The target is a C4-type zinc ribbon domain-containing protein from a Verrucomicrobiota bacterium.

Target sequence: MKGILEKLLELQLLEFGGHGDQTSQSQAAALRAIIPPPVLVHYDRFRARGKKGVAVVRNQACGGCHMSVPIGLVSAVMRGEEIQLCENCGRYLCLPPPAEGQAAPAGVPPAARKANKAKALAHAV

Starting binder sequence: SSSSESERSAEEDLLEIIKFIKLIIKILRYDGRDSDDDEEEIKEIKRVIKRWIREKIREAKKAQ

Here is the predicted structure of the unmutated complex.
Amino acid sequence: MKGILEKLLELQLLEFGGHGDQTSQSQAAALRAIIPPPVLVHYDRFRARGKKGVAVVRNQACGGCHMSVPIGLVSAVMRGEEIQLCENCGRYLCLPPPAEGQAAPAGVPPAARKANKAKALAHAV
Amino acid sequence: SSSSESERSAEEDLLEIIKFIKLIIKILRYDGRDSDDDEEEIKEIKRVIKRWIREKIREAKKAQ
């Protein structure tokens, strides 16, 4: 049960990383075997539509649907004691990684907002 | 001493179980009203989750 959010993030990187090789598929299958089915079923709702089920909270907004996240919910995500869902889209919420924060440009162009999923995934890889 | 460490470890395991149950409840409470999500798909996912919970309860009772 520990590290569920970390396992979801790892699974998402493998499945949305654009690598269809056998190694990535085997690693994803192993993660799917250990993630609890209720968590995986909800995550797969997004994946079935080509969407990421885990979103980074940035600037008090959900990185998936871009709607505002209430400050109390942002605080809960920052504490990291429990996994939180976006109240609008239902994605699992996480913080940006501290080590990658310097590589994640604050100036992601607003004009790229429709393609942010694909561009953000390619940038993070 | 060592029993104190054992008690903290068991308490940590219990807290993780509680956090997992809270997560399942959050998933079950999500309704998708204010998004473009398919309401029937969300209801079906909740049904699958509720069925899984019932099966886990039955398995725990049989293991006693």

Every structure and outcome described here was predicted by computation, and none was measured.

The first round combined the binder mutations I24W and W52L, and the calculation strongly disfavored them. I24 had rested against target P38, and W52 against target P37 and P38. The variant could not be placed reliably on the target, so its contacts gave no explanation. The starting design remained the parent sequence, against which mutations were judged.

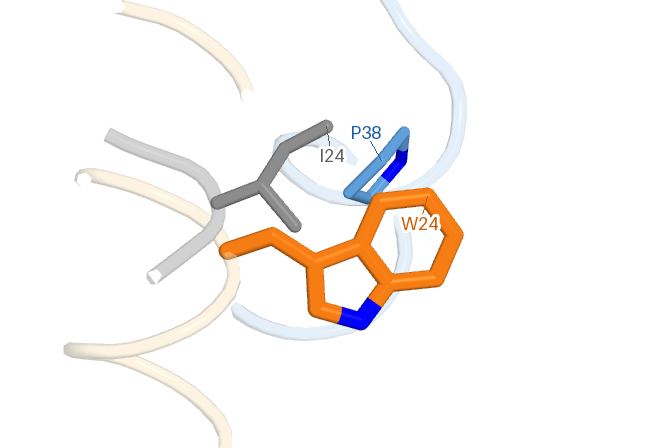
I24W is shown beside target P38, with the old side chain gray, the new one orange and target residues blue. These views use one predicted model apiece and draw its polar contacts as dashes; only those that persist from model to model count as bonds in the text.

D36E with E41L was predicted to destabilize the complex greatly. In the binder's loop, D36 had formed a salt bridge with target K51, while E41 in the second helix lay against target R45. Removing an acid near that arginine may have been costly, but the binding mode was again too uncertain to tell.

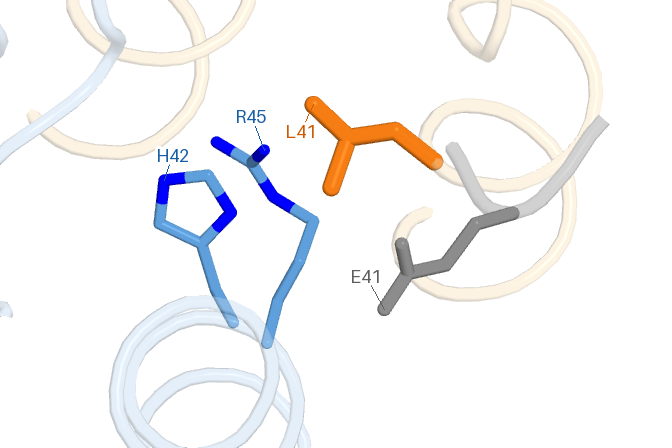
E41L is shown with target H42 and R45, the variant laid onto the earlier design's pose.

With K19G and E40D, predicted binding was weaker. K19, in the first helix, had touched target E81 and E82 and hydrogen-bonded to the E81 backbone, whereas glycine only grazed target M1. Position 40 made no lasting contact with either side chain. Glycine also forms helices poorly, so the loss could have reflected folding preferences as well as contacts.

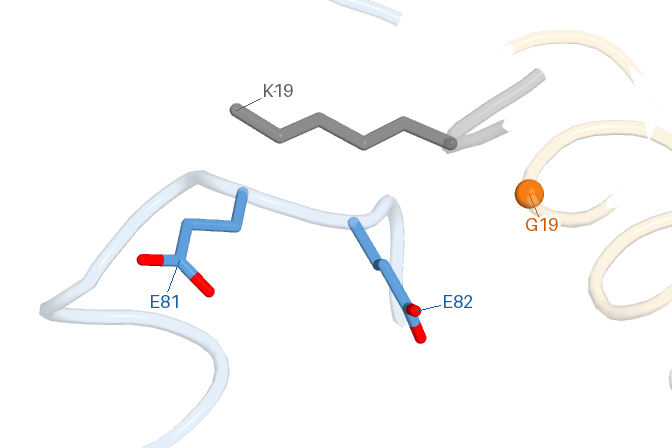
K19G is shown with target E81 and E82.

The next round, Y30L with E41W, was computed to be unfavorable. Y30 had lain along the target's N88–G90 loop, hydrogen-bonding to the backbone of N88 and C89. Leucine reached target L85, E87 and G90 but had no hydroxyl for such bonds. W41 leaned on target V41 and R45, while binder K22 and K26 lost their salt bridges to target E82. The added nonpolar contact apparently did not repay the polar losses.

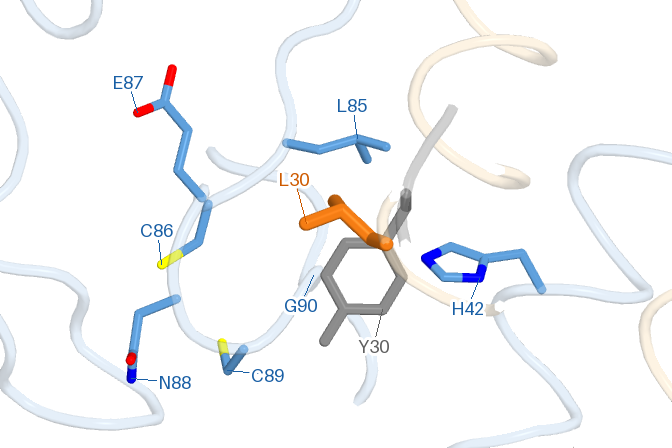
Y30L is shown with target H42 and the stretch from L85 to G90.

D31L, I45F and I49S together were predicted to stabilize the complex, and the variant became the parent sequence. D31 had lacked a steady partner, but leucine settled against target R45, whose long side chain offers nonpolar surface as well as charge. F45 covered target P38 and V41, where isoleucine had met V41 and R45, and S49 kept the contact with target P38. An aromatic face often sits well on a proline ring, although no single mutation could be credited.

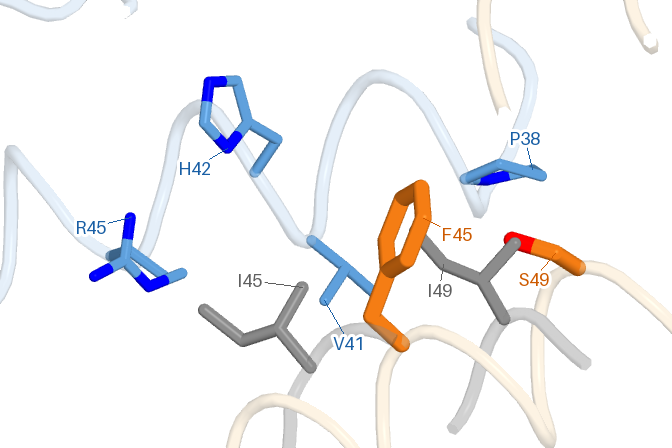
I45F and I49S are shown with target P38, V41, H42 and R45.

E16F with D37E left predicted binding about the same, and neither was retained. F16 traded a hydrogen bond to the backbone of target M1 for nonpolar contact with M1 and I4, perhaps an even exchange. E37 preserved the salt bridge to target R45.

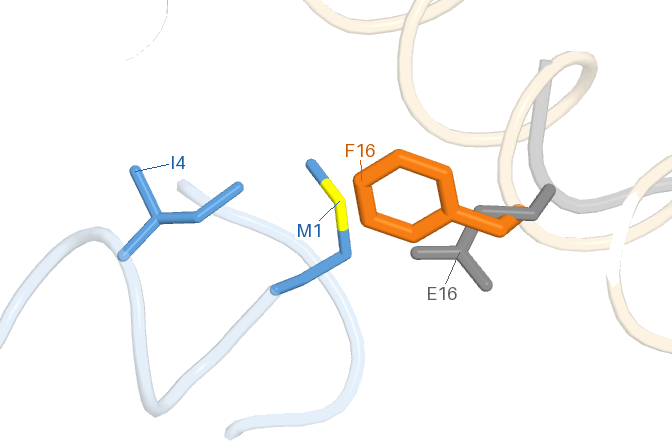
E16F is shown with target M1 and I4.

The pair I24V and F45E was disfavored by the calculation. V24 still reached target P38. E45 gave up that proline, stayed beside target V41, and gained a hydrogen bond to target H42 and a salt bridge to R45. Binder L31 and V48 also lost their contacts with target R45 and V41, respectively. New polar bonds may not have covered the cost of taking water from a charge in this partly nonpolar patch.

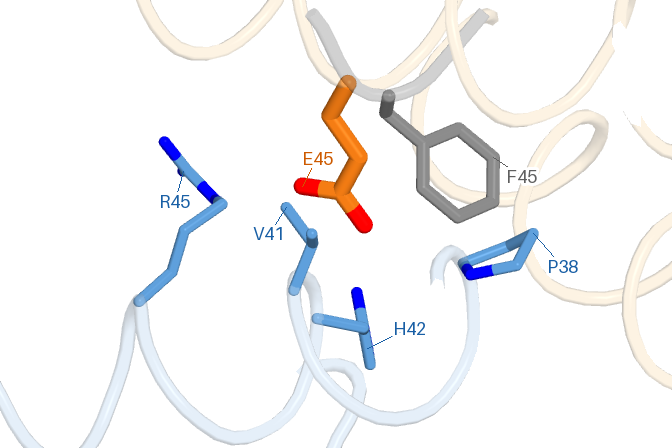
F45E is shown with target P38, V41, H42 and R45.

After L23Y, I27P and R33L, predicted binding was much weaker. Position 23 moved from target M1 and I83 to a hydrogen bond with E82. I27 had nestled among target H42, L85 and Y92, of which proline kept only L85. L33 lost the arginine's hydrogen bond to the backbone of target E87. Proline lacks the amide hydrogen a helix needs, so distortion of the first helix was a plausible contributor.

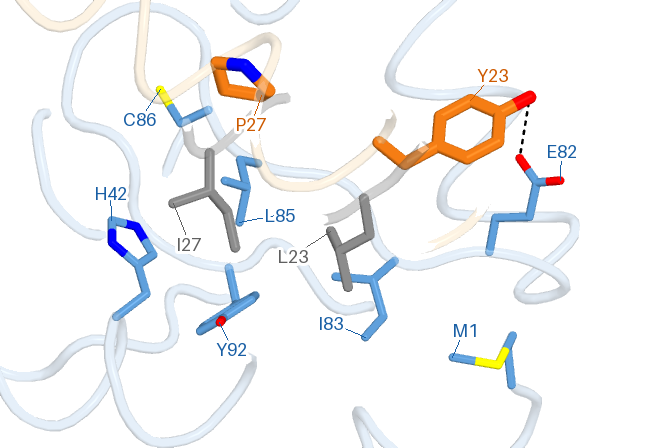
L23Y and I27P are shown with target M1, H42, E82, I83, L85, C86 and Y92.

K22R with A63L was computed to be roughly neutral, and the parent sequence stood. Arginine maintained the lysine's salt bridge to target E82, as expected when the charge is conserved. Position 63, near the binder's end, had no steady contact before or after.

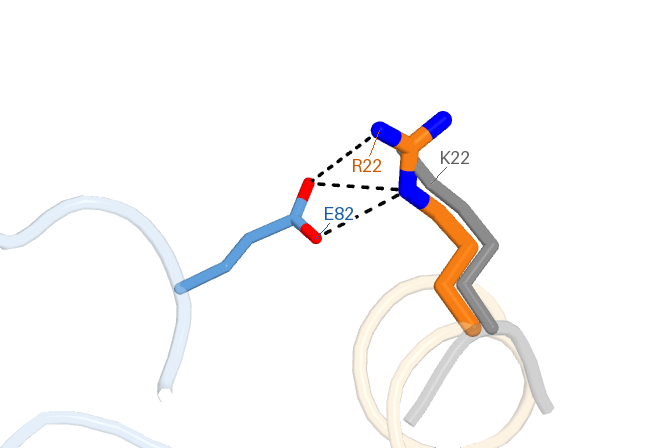
K22R is shown beside target E82.

The combination of F20M, L23Y and W52V was predicted to destabilize the complex. F20 had touched target M1, I4 and P36, but methionine found no stable partner here. Y23 kept target M1 and I83 and spread onto P36 and V39, possibly taking space that M20 could have used. V52 retained target P37 and P38 but lost P36, and binder K26 let go of target I83 and L85.

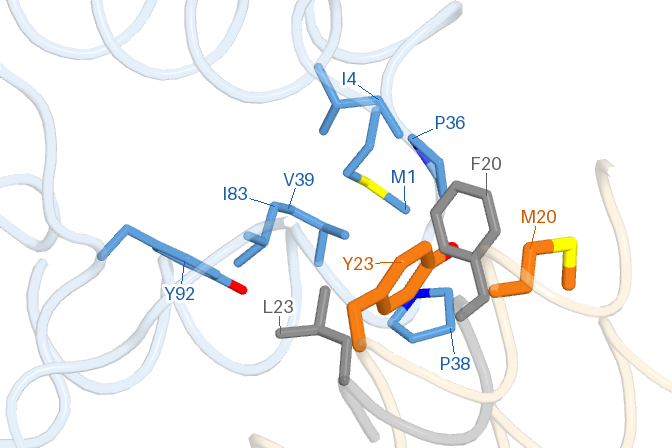
L23Y and F20M are shown with target M1, I4, P36, P38, V39, I83 and Y92.

K22R returned alongside E44H, and the calculation favored the pair, which entered the parent sequence. R22 again bridged to target E82, while H44 lay against target V41, where glutamate had made no regular contact. Since K22R had been neutral with A63L, the histidine was the likelier source of the gain, perhaps by covering more of the valine.

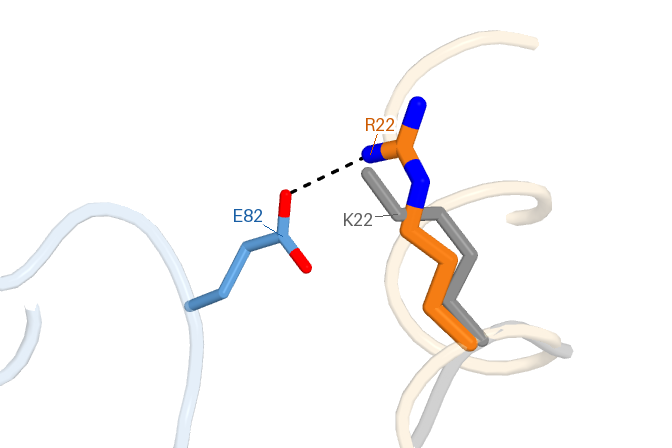
K22R is shown with target E82.

K19A with I27H was computed to be highly unfavorable. Alanine lost the lysine's contacts with target M1 and E82. H27 kept target L85 and hydrogen-bonded to the G90 backbone, but left H42 and Y92. The binder shifted on the target, and its R22 lost the salt bridge to E82. A polar ring seemed a poor substitute for the branched hydrocarbon of isoleucine.

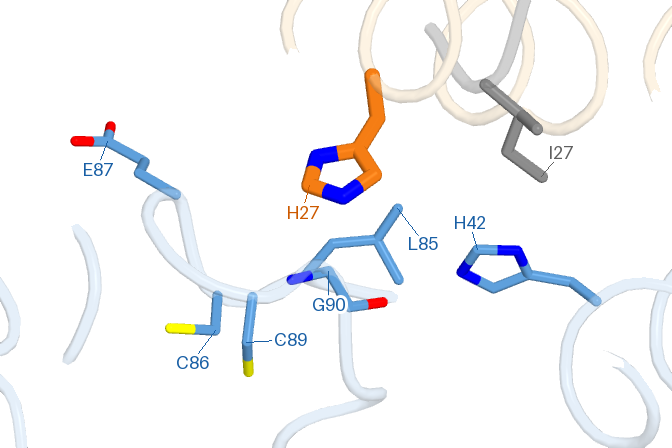
I27H is shown with target H42, L85, C86, E87, C89 and G90, the old binder laid onto the new pose.

Predicted binding weakened with E41M and F45V. In this parent sequence E41 formed salt bridges with target R45 and R49, which methionine replaced with nonpolar contact at V41 and R45. The smaller V45 reached target V41 but not P38, and binder W52 also lost that proline. Both charge pairing and proline coverage suffered, and either could have explained the result.

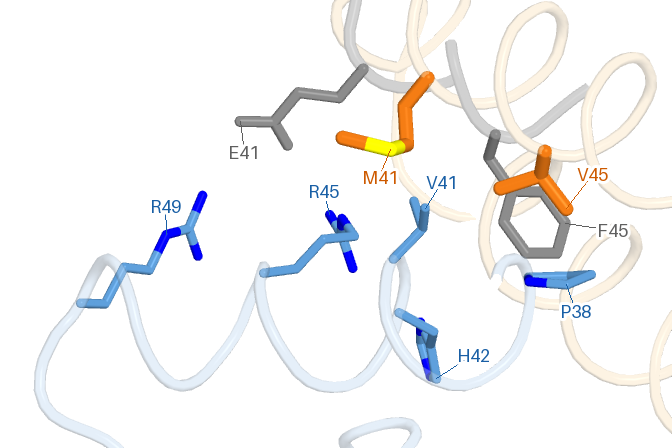
E41M and F45V are shown with target P38, V41, H42, R45 and R49.

R22P with R33M was heavily disfavored by the calculation. P22 only brushed target E82, ending the salt bridge, and M33 lost the hydrogen bond to the backbone of target E87. Binder E16 and K19 lost contacts too, consistent with a proline disturbing the first helix.

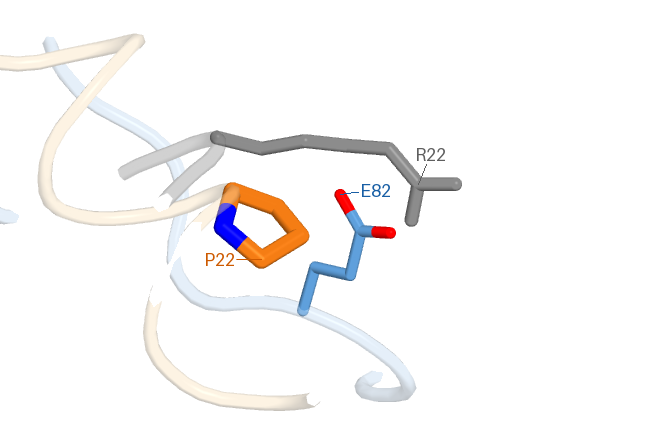
R22P is shown beside target E82.

For R22Q with I27F, predicted binding was far weaker. Uncharged Q22 did not hold target E82. F27 stayed against target L85 and Y92, but both it and binder Y30 parted from target H42. The lost charge and the larger ring could each have contributed.

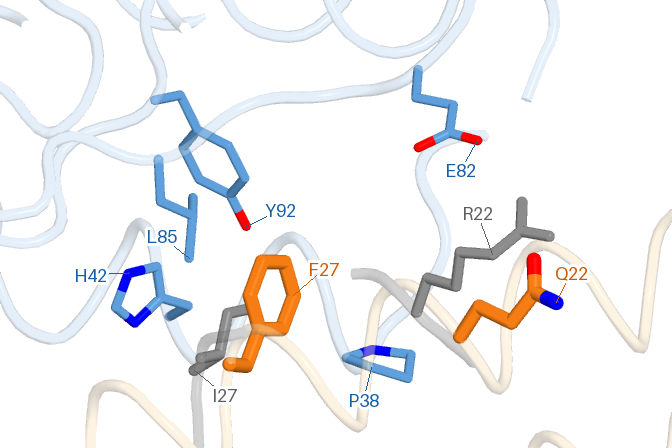
I27F and R22Q are shown with target P38, H42, E82, L85 and Y92.

I27F was then paired with V48L and was predicted to destabilize the complex severely, even with R22 present. F27 kept target H42, L85 and Y92 and added V39. L48 retained target P37 and V41 but lost P38, and binder H44 left V41. These modest contact changes did not explain so large an effect, though the recurrence of I27F suggested that the ring fitted poorly.

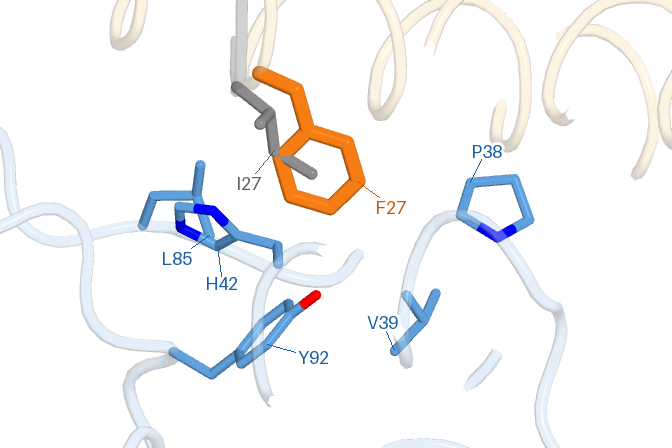
I27F is shown with target P38, V39, H42, L85 and Y92.

The set K19H, I27Y and R33H was computed to be very unfavorable. H19 hydrogen-bonded to target E82 but left M1, and H33 lost the bond to target E87. Y27 kept target H42 but abandoned L85 and Y92 for C89 and G90, hydrogen-bonding to the C89 backbone as the binder shifted. Once more, a ring at position 27 seemed hard to accommodate.

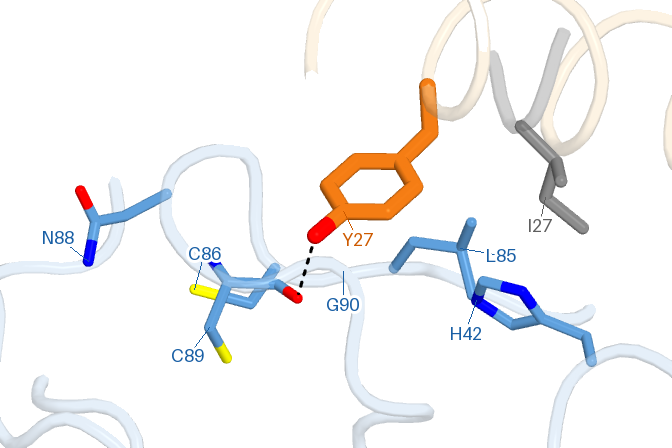
I27Y is shown with target H42, L85, C86, N88, C89 and G90, the old binder laid onto the new pose.

K19G, F20M and R33Y together made little difference to predicted binding and were not kept. G19 scarcely reached target M1, and Y33 lost the bond to target E87. M20, now beside the original L23, gave up target I4 but touched M1, P36, P38 and V39. Either those contacts offset the losses, or K19 and R33 mattered little in this setting.

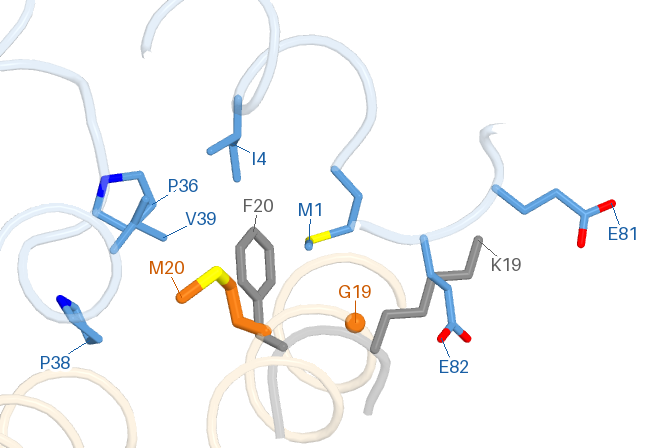
F20M and K19G are shown with target M1, I4, P36, P38, V39, E81 and E82.

F20M with D37A was favored by the calculation, and both were adopted. M20 lay against target P36, P38 and V39, whereas phenylalanine had touched M1, I4 and P36. D37 no longer had a steady partner in this parent sequence, and alanine only skimmed target R45, while binder D34 gained a salt bridge to that arginine. The flexible methionine may suit the proline-rich surface when L23 leaves it room, but its effect was not separated from that of D37A.

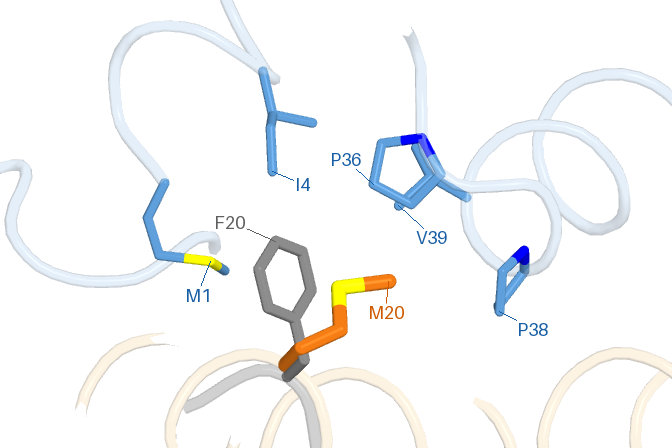
F20M is shown with target M1, I4, P36, P38 and V39.

That variant was the best overall. It carried F20M, K22R, D31L, D37A, E44H, I45F and I49S, had a confidently modelled interface, and was predicted to bind far more strongly than the starting design.

Final binder sequence: SSSSESERSAEEDLLEIIKMIRLIIKILRYLGRDSDADEEEIKHFKRVSKRWIREKIREAKKAQ

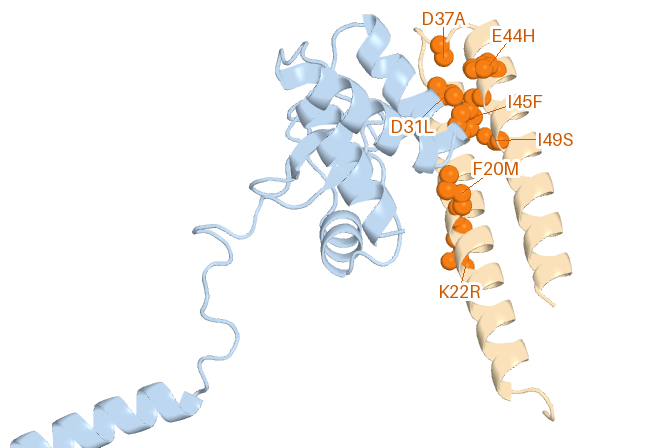
The final complex is shown with the target pale blue, the binder pale orange and the side chains that differ from the start as orange spheres.

Although mutations were always tested in combination, the predictions favored a consistent pattern. The target's P36–V41 surface was best covered by largely nonpolar binder side chains: M20, I24, F45, V48 and W52, with H44 beside target V41. Along the first helix, the calculation preferred L23 against target M1, I83 and Y92, and the compact, branched I27 among target H42, L85 and Y92. Binder Y30 supplied both a ring and a hydrogen bond at the target's C89–G90 loop.

Around these contacts, the favored designs matched charges, with binder K19, R22 and K26 facing target E81 and E82. Binder D34 and E41 paired with target R45, E41 also reached R49, and L31 lay against R45. The predictions argued against prolines in the first helix, rings at position 27, tyrosine at 23, smaller or charged replacements for F45, smaller ones for W52, and loss of the charge at 22 or 41. A new hydrogen bond or salt bridge did not ensure stronger predicted binding when nonpolar contact was given up with it.